# Questions on a nanobody against nuclear transport factor 2

The target is nuclear transport factor 2 from Acytosteliaceae: MSADQISRQFLEHYYNTFDADRKALAPLYTPQSVLTWEGKAIQGKDNIINHVSSLPFQNVKRRLNTLDYQPTSNGLMIMATGDLSIDGGNPMKFTHIFHLVNNAGAFNLMNEFLRLNLE
The starting nanobody, with residues counted straight along the chain: QVQLQESGGGLVQAGGSLRLSCAASGNISSVKLRGWYRQAPGKEREFVAGIGRRSTEYADSVKGRFTISRDNAKNTVYLQMNSLKPEDTAVYYCAAFDAEYRRWYWGQGTQVTVSS

The predicted pose of the binder on its target:
């Protein structure tokens, strides 16, 4: 699969899983994974899953506007931008960055940034 | 968590003015967006005005007539409503968005009625 195909399939999987059952993201993460969420670094699979599973919102409307990616020596960097509406609120711009690393034929999400553009 | 209390609603003639206030209490440390929504009878709740750290935003229907502002010392957001029209009649809800938890908080609403 091309880097383009991998990036698009990963985002589809990630967002479908996030919206349906966030705890099911757990296989993507490792004890070394870091999620920076709204500027707060959350370190490790268990902490990351506890954070995302505690989020109270029920409805998300998401529009992907741009997708960029770069192969790395053993993985893939992905940058997505778009609009996000939470529980019927006004759309907000977001930037979501993923660093996937190939580990024995499976991708792990090692570094991740998610930021709403509210500053 | 976050509690919001609106005040300032009432009955006013078309062309008149009202000022709504929204006091916030509780832990507002990750609240990044405050604002106003309104709901007229039989309609969906709609965005009116929002205020972020360095920005303001208005619905097209209120631009030039309404002004959002805040007083950080009082944790209070205001909506100055000028040149009111009967179409502005609605329950006005203040809103706060906690960006860390992706959560909206809402006040109980205050009625604004604009007579023709």
């Amino acid at each position: 699969m091309s880097a383009d195909q991998i990036s698009r399939q990963f985002l589809e999987h990630y967002y479908n899983t996030f919206d349906a059952d966030r705890k099911a993201l757990a296989p993507l993460y490792t004890p070394q994974s870091v999620l920076t969420w709204e500027g707060k670094a959350i370190q490790g699979k268990d902490n990351i899953i506890n954070h995302v599973s505690s989020l109270p919102f029920q409805n998300v409307k998401r529009r992907l506007n741009t997708l960029d990616y770069q192969p790395t020596s053993n993985g893939l960097m992905i940058m997505a931008t778009g609009d996000l509406s939470i529980d019927g609120g006004n759309p907000m711009k977001f930037t979501h960055i993923f660093h996937l690393v190939n580990n024995a034929g499976a991708f792990n999400l090692m570094n991740e940034f998610l930021r709403l553009n509210l500053e | 968590q976050v509690q919001l209390q609106e005040s300032g609603g009432g009955l006013v003639q078309a062309g008149g003015s009202l000022r709504l206030s929204c006091a916030a209490s509780g832990n507002i440390s990750s609240v990044k967006l405050r604002g106003w929504y309104r709901q007229a009878p039989g309609k969906e709740r709609e965005f009116v005005a929002g205020i972020g750290r360095r920005s303001t935003e208005y619905a097209d229907s209120v631009k030039g007539r309404f002004t959002i502002s805040r007083d950080n010392a009082k944790n209070t957001v205001y909506l100055q409503m000028n040149s009111l029209k009967p179409e502005d009649t609605a329950v006005y809800y203040c809103a706060a968005f906690d960006a860390e938890y992706r959560r909206w908080y809402w006040g109980q609403g205050t009625q604004v009625t604009v007579s023709s």

Every structure and every outcome below is computed by a structure prediction model; none has been tested at the bench.

1. Problem: W104 sits in the binder's CDR3, where its side chain H-bonds to the backbone of target I86 and packs against I86 and G89. Indicate whether W104M raises, lowers, or preserves predicted binding to the target. Solution: Lowers it, by prediction, and the starting design remains the incumbent. M104 now rests on target M1, and the binder is modelled in a different pose. A likely reason is that methionine lacks tryptophan's broad aromatic ring, and so cannot replace its contacts at I86 and G89.

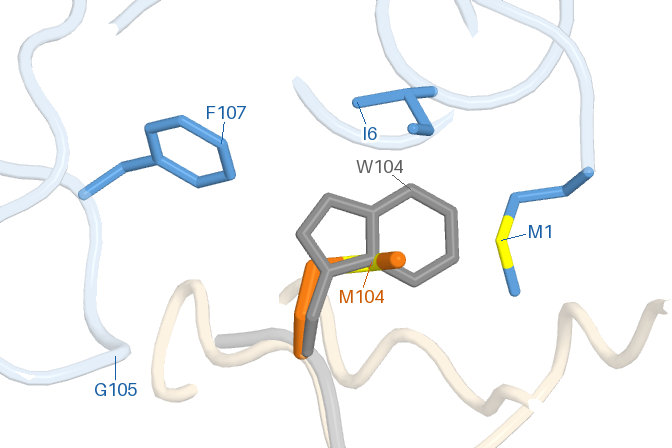
W104M, with the old binder laid onto the new pose: old side chain gray, new one orange, and target residues M1, I6, G105 and F107 blue. Throughout, dashed lines are the polar contacts of just the one model drawn; only those that persist from model to model count as bonds in the text.

2. Problem: Two swaps come together. K32, in CDR1, packs on target L118 and forms a salt bridge with E119; Y101, in CDR3, only grazes L55, P56 and F57. How is predicted binding affected by K32R with Y101F? Solution: It isn't, really, according to the model, and the incumbent stands. R32 keeps L118 and E119 and adds a salt bridge with E38, but it also comes near R115, another positive charge. F101 still makes only slight contact, with L55 and P56. Perhaps the new attraction and the new repulsion offset each other, though the pair cannot be separated here.

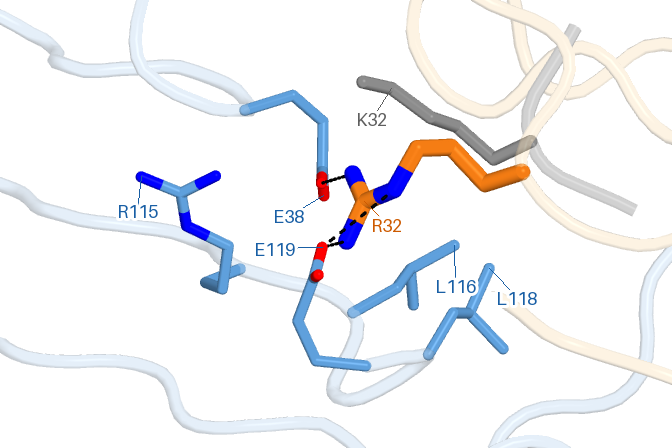
K32R, shown with target residues E38, R115, L116, L118 and E119.

3. Problem: A99 is a small CDR3 residue lying lightly against target W37, E38 and L118. Is the A99H variant worth synthesizing if my goal is tighter predicted binding? Solution: No, it is predicted to bind much worse, so the incumbent is unchanged. The model does not settle on a reliable placement for H99, which leaves no contacts to interpret. Histidine is far bulkier than alanine, and crowding is a reasonable suspicion.

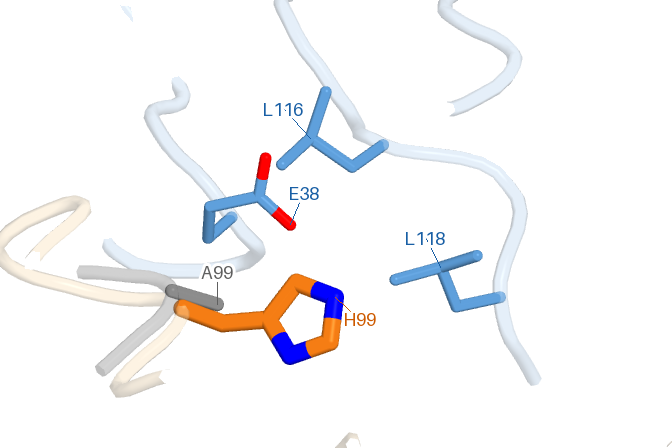
A99H, shown with target residues E38, L116 and L118.

4. Problem: R102, in CDR3, packs on target W37, E38, F57, I86 and L116, and forms a salt bridge with E38. Consider R102L. Does it raise, lower, or preserve predicted binding to the target? Solution: Raises it, the model predicts, and the incumbent now carries L102. The salt bridge is gone, and L102 packs on W37, F57 and I86, while neighbouring A99 now packs on E38. The likely reason is that an uncharged, oily side chain suits these largely nonpolar neighbours better than a charged one.

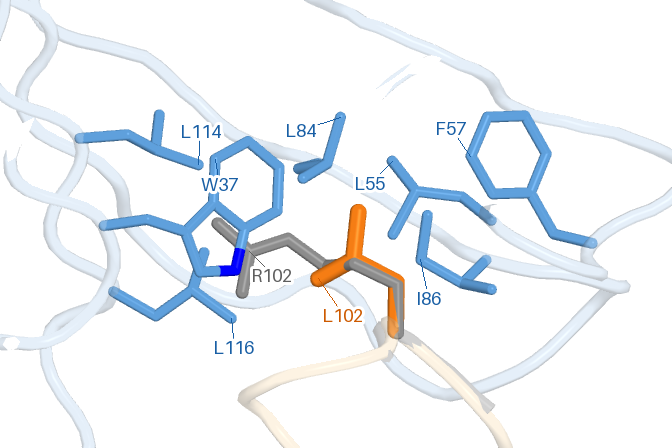
R102L, shown with target residues W37, L55, F57, L84, I86, L114 and L116.

5. Problem: Two CDR3 residues change at once. E100 makes a backbone H-bond to target W37 and a salt bridge with K40; R103 packs on P56. Indicate whether E100G with R103K raises, lowers, or preserves predicted binding to the target. Solution: Lowers it, and by a large margin in the prediction; the incumbent stays. G100 keeps the backbone H-bond but has no side chain to reach K40, while K103 still packs on P56. The contacts point towards position 100, but this variant alone cannot assign the blame.

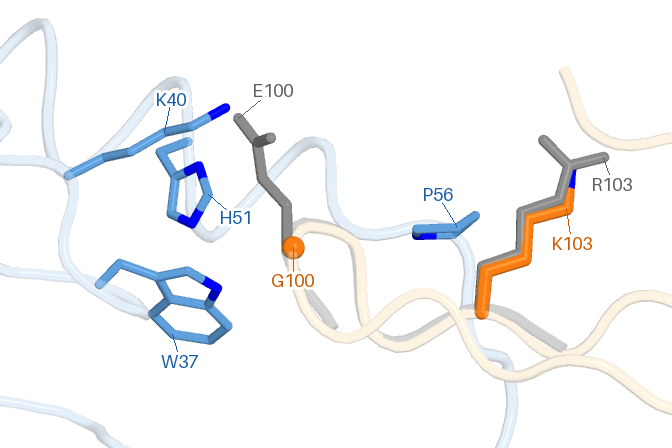
E100G with R103K, shown with target residues W37, K40, H51 and P56.

6. Problem: K32, in CDR1, still packs on target L118 and pairs with E119. How is predicted binding affected by K32T? Solution: Negatively, in the model's estimate, and K32 is retained. T32 merely brushes L118, and the salt bridge disappears. Threonine is short and uncharged, so it probably cannot make up for lysine's attraction to an acidic residue.

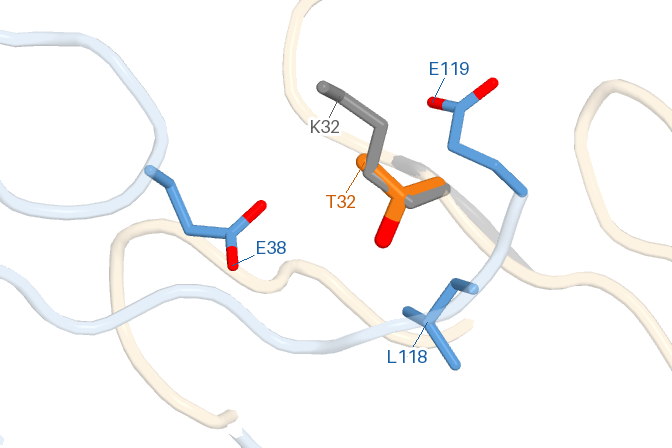
K32T, shown with target residues E38, L118 and E119.

7. Problem: Y101 skims target L55 and P56, while the incumbent's L102 packs on W37, F57 and I86. Is the Y101F, L102R variant worth synthesizing if my goal is tighter predicted binding? Solution: No, it is predicted to bind worse, and the incumbent keeps both residues. R102 regains its salt bridge with E38 and its packing on E38 and L116, while A99 loses its contact with E38. F101 touches the target as slightly as Y101 did. The result agrees with the earlier preference for leucine at 102, although any share due to Y101F stays open.

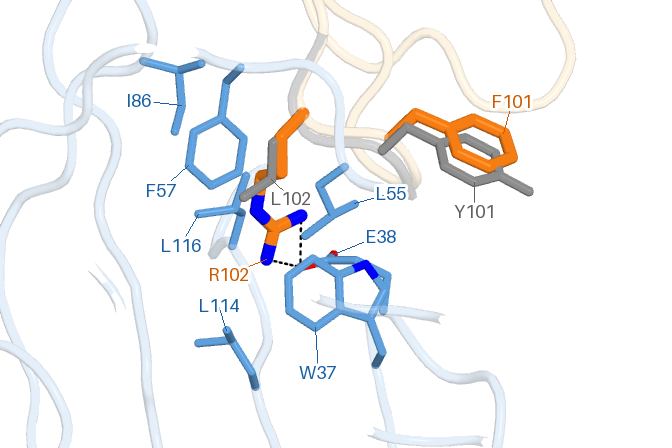
Y101F with L102R, shown with target residues W37, E38, L55, F57, I86, L114 and L116.

8. Problem: L102 packs on target W37, F57 and I86. Consider L102V, which trades one oily side chain for a shorter one. Does it raise, lower, or preserve predicted binding to the target? Solution: Lowers it, and steeply, by prediction; L102 stays. Yet V102 keeps all three contacts and even adds L55, so the contacts do not explain the drop. Valine's smaller size may fill the site less well, but that is only a guess.

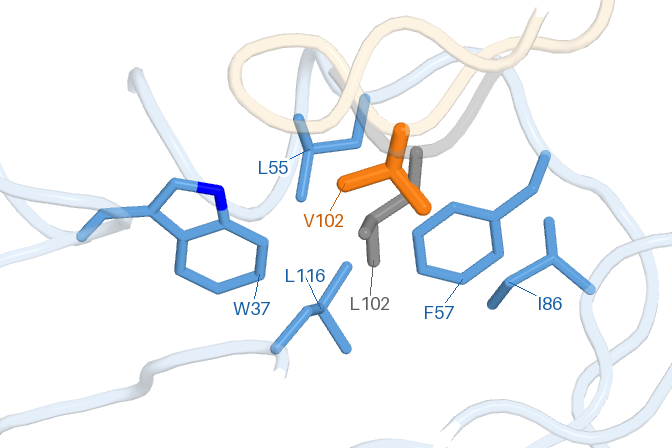
L102V, shown with target residues W37, L55, F57, I86 and L116.

9. Problem: K32 packs on target L118 and pairs with E119; E100 makes its backbone H-bond to W37 and its salt bridge with K40. Indicate whether K32Y with E100D raises, lowers, or preserves predicted binding to the target. Solution: Lowers it, the model suggests, and neither swap is kept. D100 holds the W37 H-bond and the K40 salt bridge, and also packs on K40, but Y32 has no lasting contact. Elsewhere, R53 gains a backbone-to-backbone H-bond with L118 and S55 an H-bond to the backbone of E119, while F97 leaves L118. Losing the lysine's charge near E119 may matter, as it may have in K32T, but the two swaps are not separated.

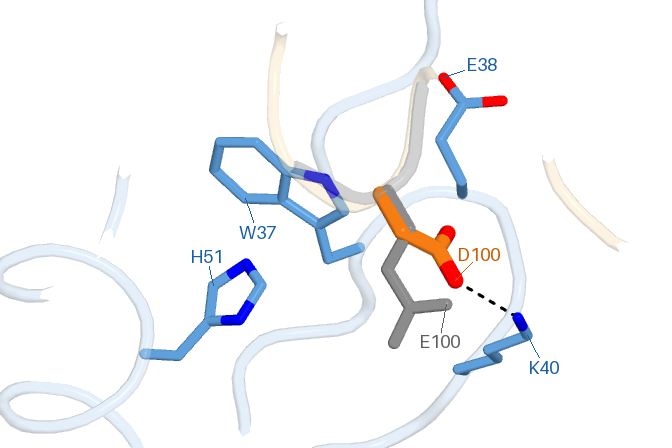
E100D, shown with target residues W37, E38, K40 and H51.

10. Problem: R54, in CDR2, lies close to target E119 with little real contact; E100 is as before. How is predicted binding affected by R54K with E100S? Solution: Negatively, by the model's ranking, and the incumbent is unchanged. K54 packs on E119, and K32 gains a salt bridge with E38. S100 keeps the backbone H-bond to W37 but loses the salt bridge with K40. Serine is short and neutral, which may be the cost, though the pairing leaves this unproven.

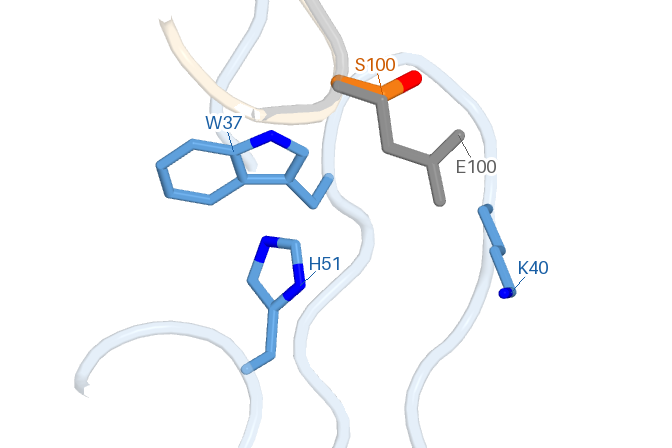
E100S, shown with target residues W37, K40 and H51.

11. Problem: S55, in CDR2, has no steady contact with the target, and A99, in CDR3, packs on target E38. Is the S55R, A99T variant worth synthesizing if my goal is tighter predicted binding? Solution: Yes, likely worth it on the model's ranking, and both swaps join L102 in the incumbent. R55 H-bonds to the backbone of N117 and packs on E119. T99 makes a backbone H-bond to W37, an H-bond to E38, and packs on E38 and L116. E100 gains a backbone H-bond to H51, while K32 loses L118 and E119, and F97 loses L118. Both new side chains are polar and sit beside acidic residues, which probably helps, but their shares cannot be divided.

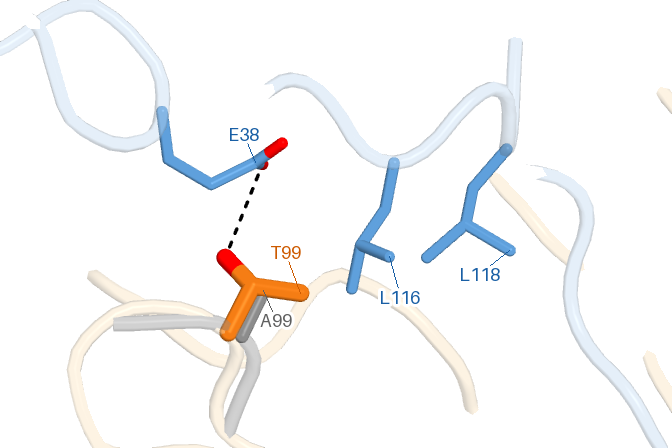
A99T, shown with target residues E38, L116 and L118.

12. Problem: E100 now makes backbone H-bonds to target W37 and H51, plus the salt bridge with K40. Consider E100M. Does it raise, lower, or preserve predicted binding to the target? Solution: Raises it, by prediction, and M100 enters the incumbent. Both backbone H-bonds survive; the salt bridge gives way to packing on W37, K40 and H51, and R55 gains a backbone-to-backbone H-bond with E119. A long, nonpolar side chain probably gains more against the W37 and H51 rings than the charge pair gave.

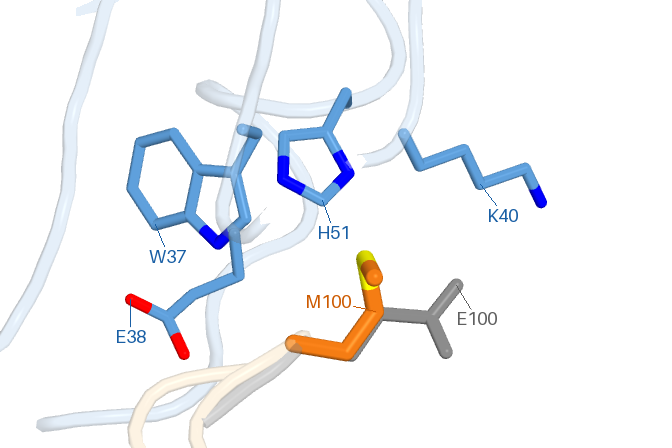
E100M, shown with target residues W37, E38, K40 and H51.

13. Problem: S29, in CDR1, has no steady contact with the target. Indicate whether S29T raises, lowers, or preserves predicted binding to the target. Solution: Preserves it, as far as the model can tell, and S29 stays. T29 has no steady contact either, which fits the result. R55 does lose its H-bond to the backbone of N117, without a clear effect on the ranking.

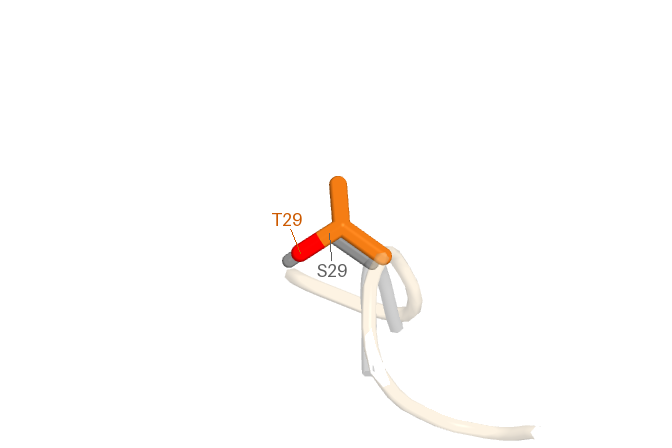
S29T, where no target residue is close enough to be drawn.

14. Problem: R103, in CDR3, packs on target P56. How is predicted binding affected by R103K, this time on its own? Solution: It isn't, really, in the model's view, and R103 stays. K103 packs on P56 too, and both side chains are long and positively charged. This makes E100G the likelier culprit in the earlier pair, though the surrounding design has since changed.

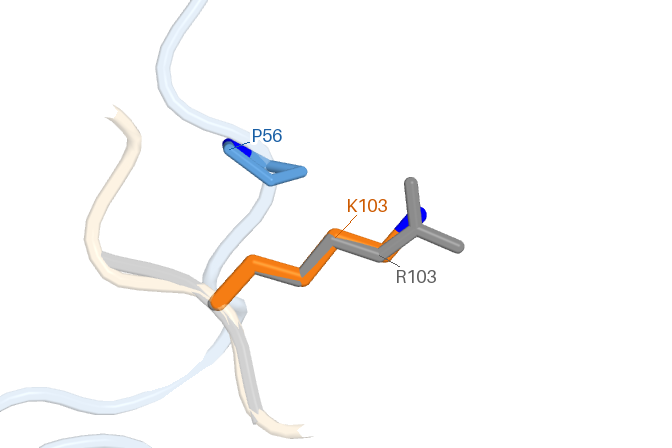
R103K, shown with target residue P56.

15. Problem: T99 makes a backbone H-bond to target W37 and an H-bond to E38, and packs on E38 and L116. Is the T99I variant worth synthesizing if my goal is tighter predicted binding? Solution: No, it is expected to bind much worse, and T99 is kept. I99 retains the W37 H-bond and the packing but loses the H-bond to E38. R53 and R55 also lose their backbone H-bonds with L118 and E119, and R53 its packing on E119. Isoleucine's purely oily side chain likely cannot satisfy acidic E38.

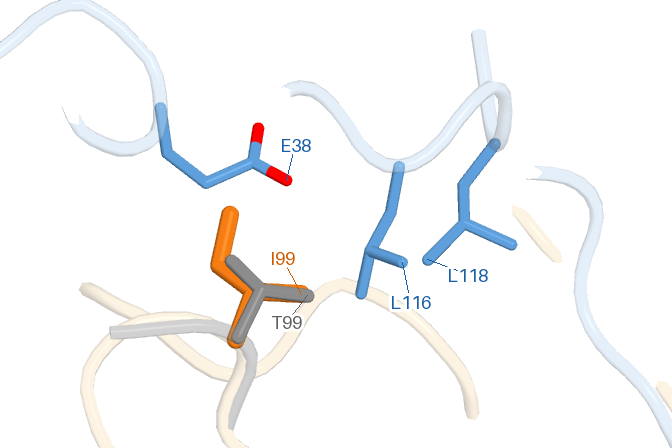
T99I, shown with target residues E38, L116 and L118.

16. Problem: Two aromatic CDR3 residues change together: F97 packs on target I86 and M92, and Y101 packs on H51. Consider F97L with Y101L. Does it raise, lower, or preserve predicted binding to the target? Solution: Lowers it, the model predicts, and both aromatics remain. L97 keeps only M92, and L101 leaves H51 for faint contact with L55 and P56. M100 loses its H-bond and packing at H51, and R55 its H-bond to N117. Losing aromatic surface is a plausible cause, but the two swaps share it.

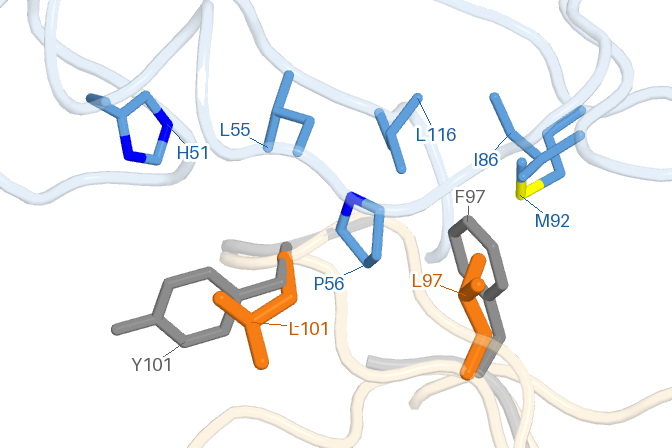
F97L with Y101L, shown with target residues H51, L55, P56, I86, M92 and L116.

17. Problem: L102 packs on target W37, F57 and I86. Indicate whether L102P raises, lowers, or preserves predicted binding to the target. Solution: Lowers it, with a large predicted drop, and L102 stays. P102 touches the same three residues, and Y101 gains packing on P56, but M100 loses its backbone H-bond to H51. Proline is rigid, so it may disturb the loop around it.

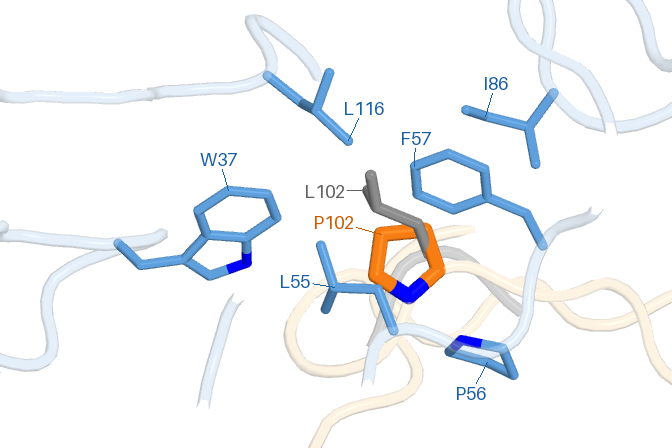
L102P, shown with target residues W37, L55, P56, F57, I86 and L116.

The overall best is therefore the incumbent carrying R102L, S55R, A99T and E100M, predicted to be far better than the start: QVQLQESGGGLVQAGGSLRLSCAASGNISSVKLRGWYRQAPGKEREFVAGIGRRRTEYADSVKGRFTISRDNAKNTVYLQMNSLKPEDTAVYYCAAFDTMYLRWYWGQGTQVTVSS

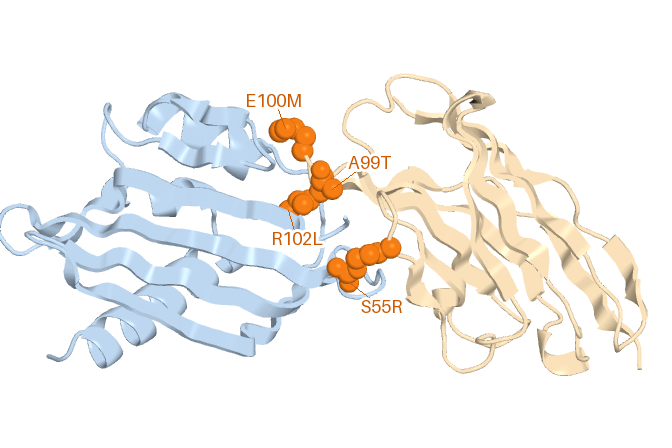
The whole final complex, with the target pale blue, the binder pale orange, and the side chains that differ from the start as orange spheres.

What does this target want from a binder? The predictions favor a CDR3 that carries most of the interface. Position 102 wants leucine, against W37, F57 and I86; arginine, valine and proline all fare worse there. Position 100 favors a long, nonpolar methionine over glutamate, while glycine, serine and aspartate appear only in losing pairs. Position 99 seems to want something small that can H-bond to E38: threonine did well alongside S55R, and histidine and isoleucine did badly. W104 is best left as tryptophan, and F97 and Y101 are safer left aromatic, though the leucines were tried there only together.

Near E119, positive charge looks useful. R53 pairs with it in the final model but was never varied, and R55 arrived together with T99. K32T was costly earlier, but K32 has no listed contact in the final design, so its value there is uncertain. Position 103 accepts arginine or lysine, and S29 matters little. Above all, avoid judging a swap by its contacts alone: valine and proline at 102 kept theirs and still ranked far worse.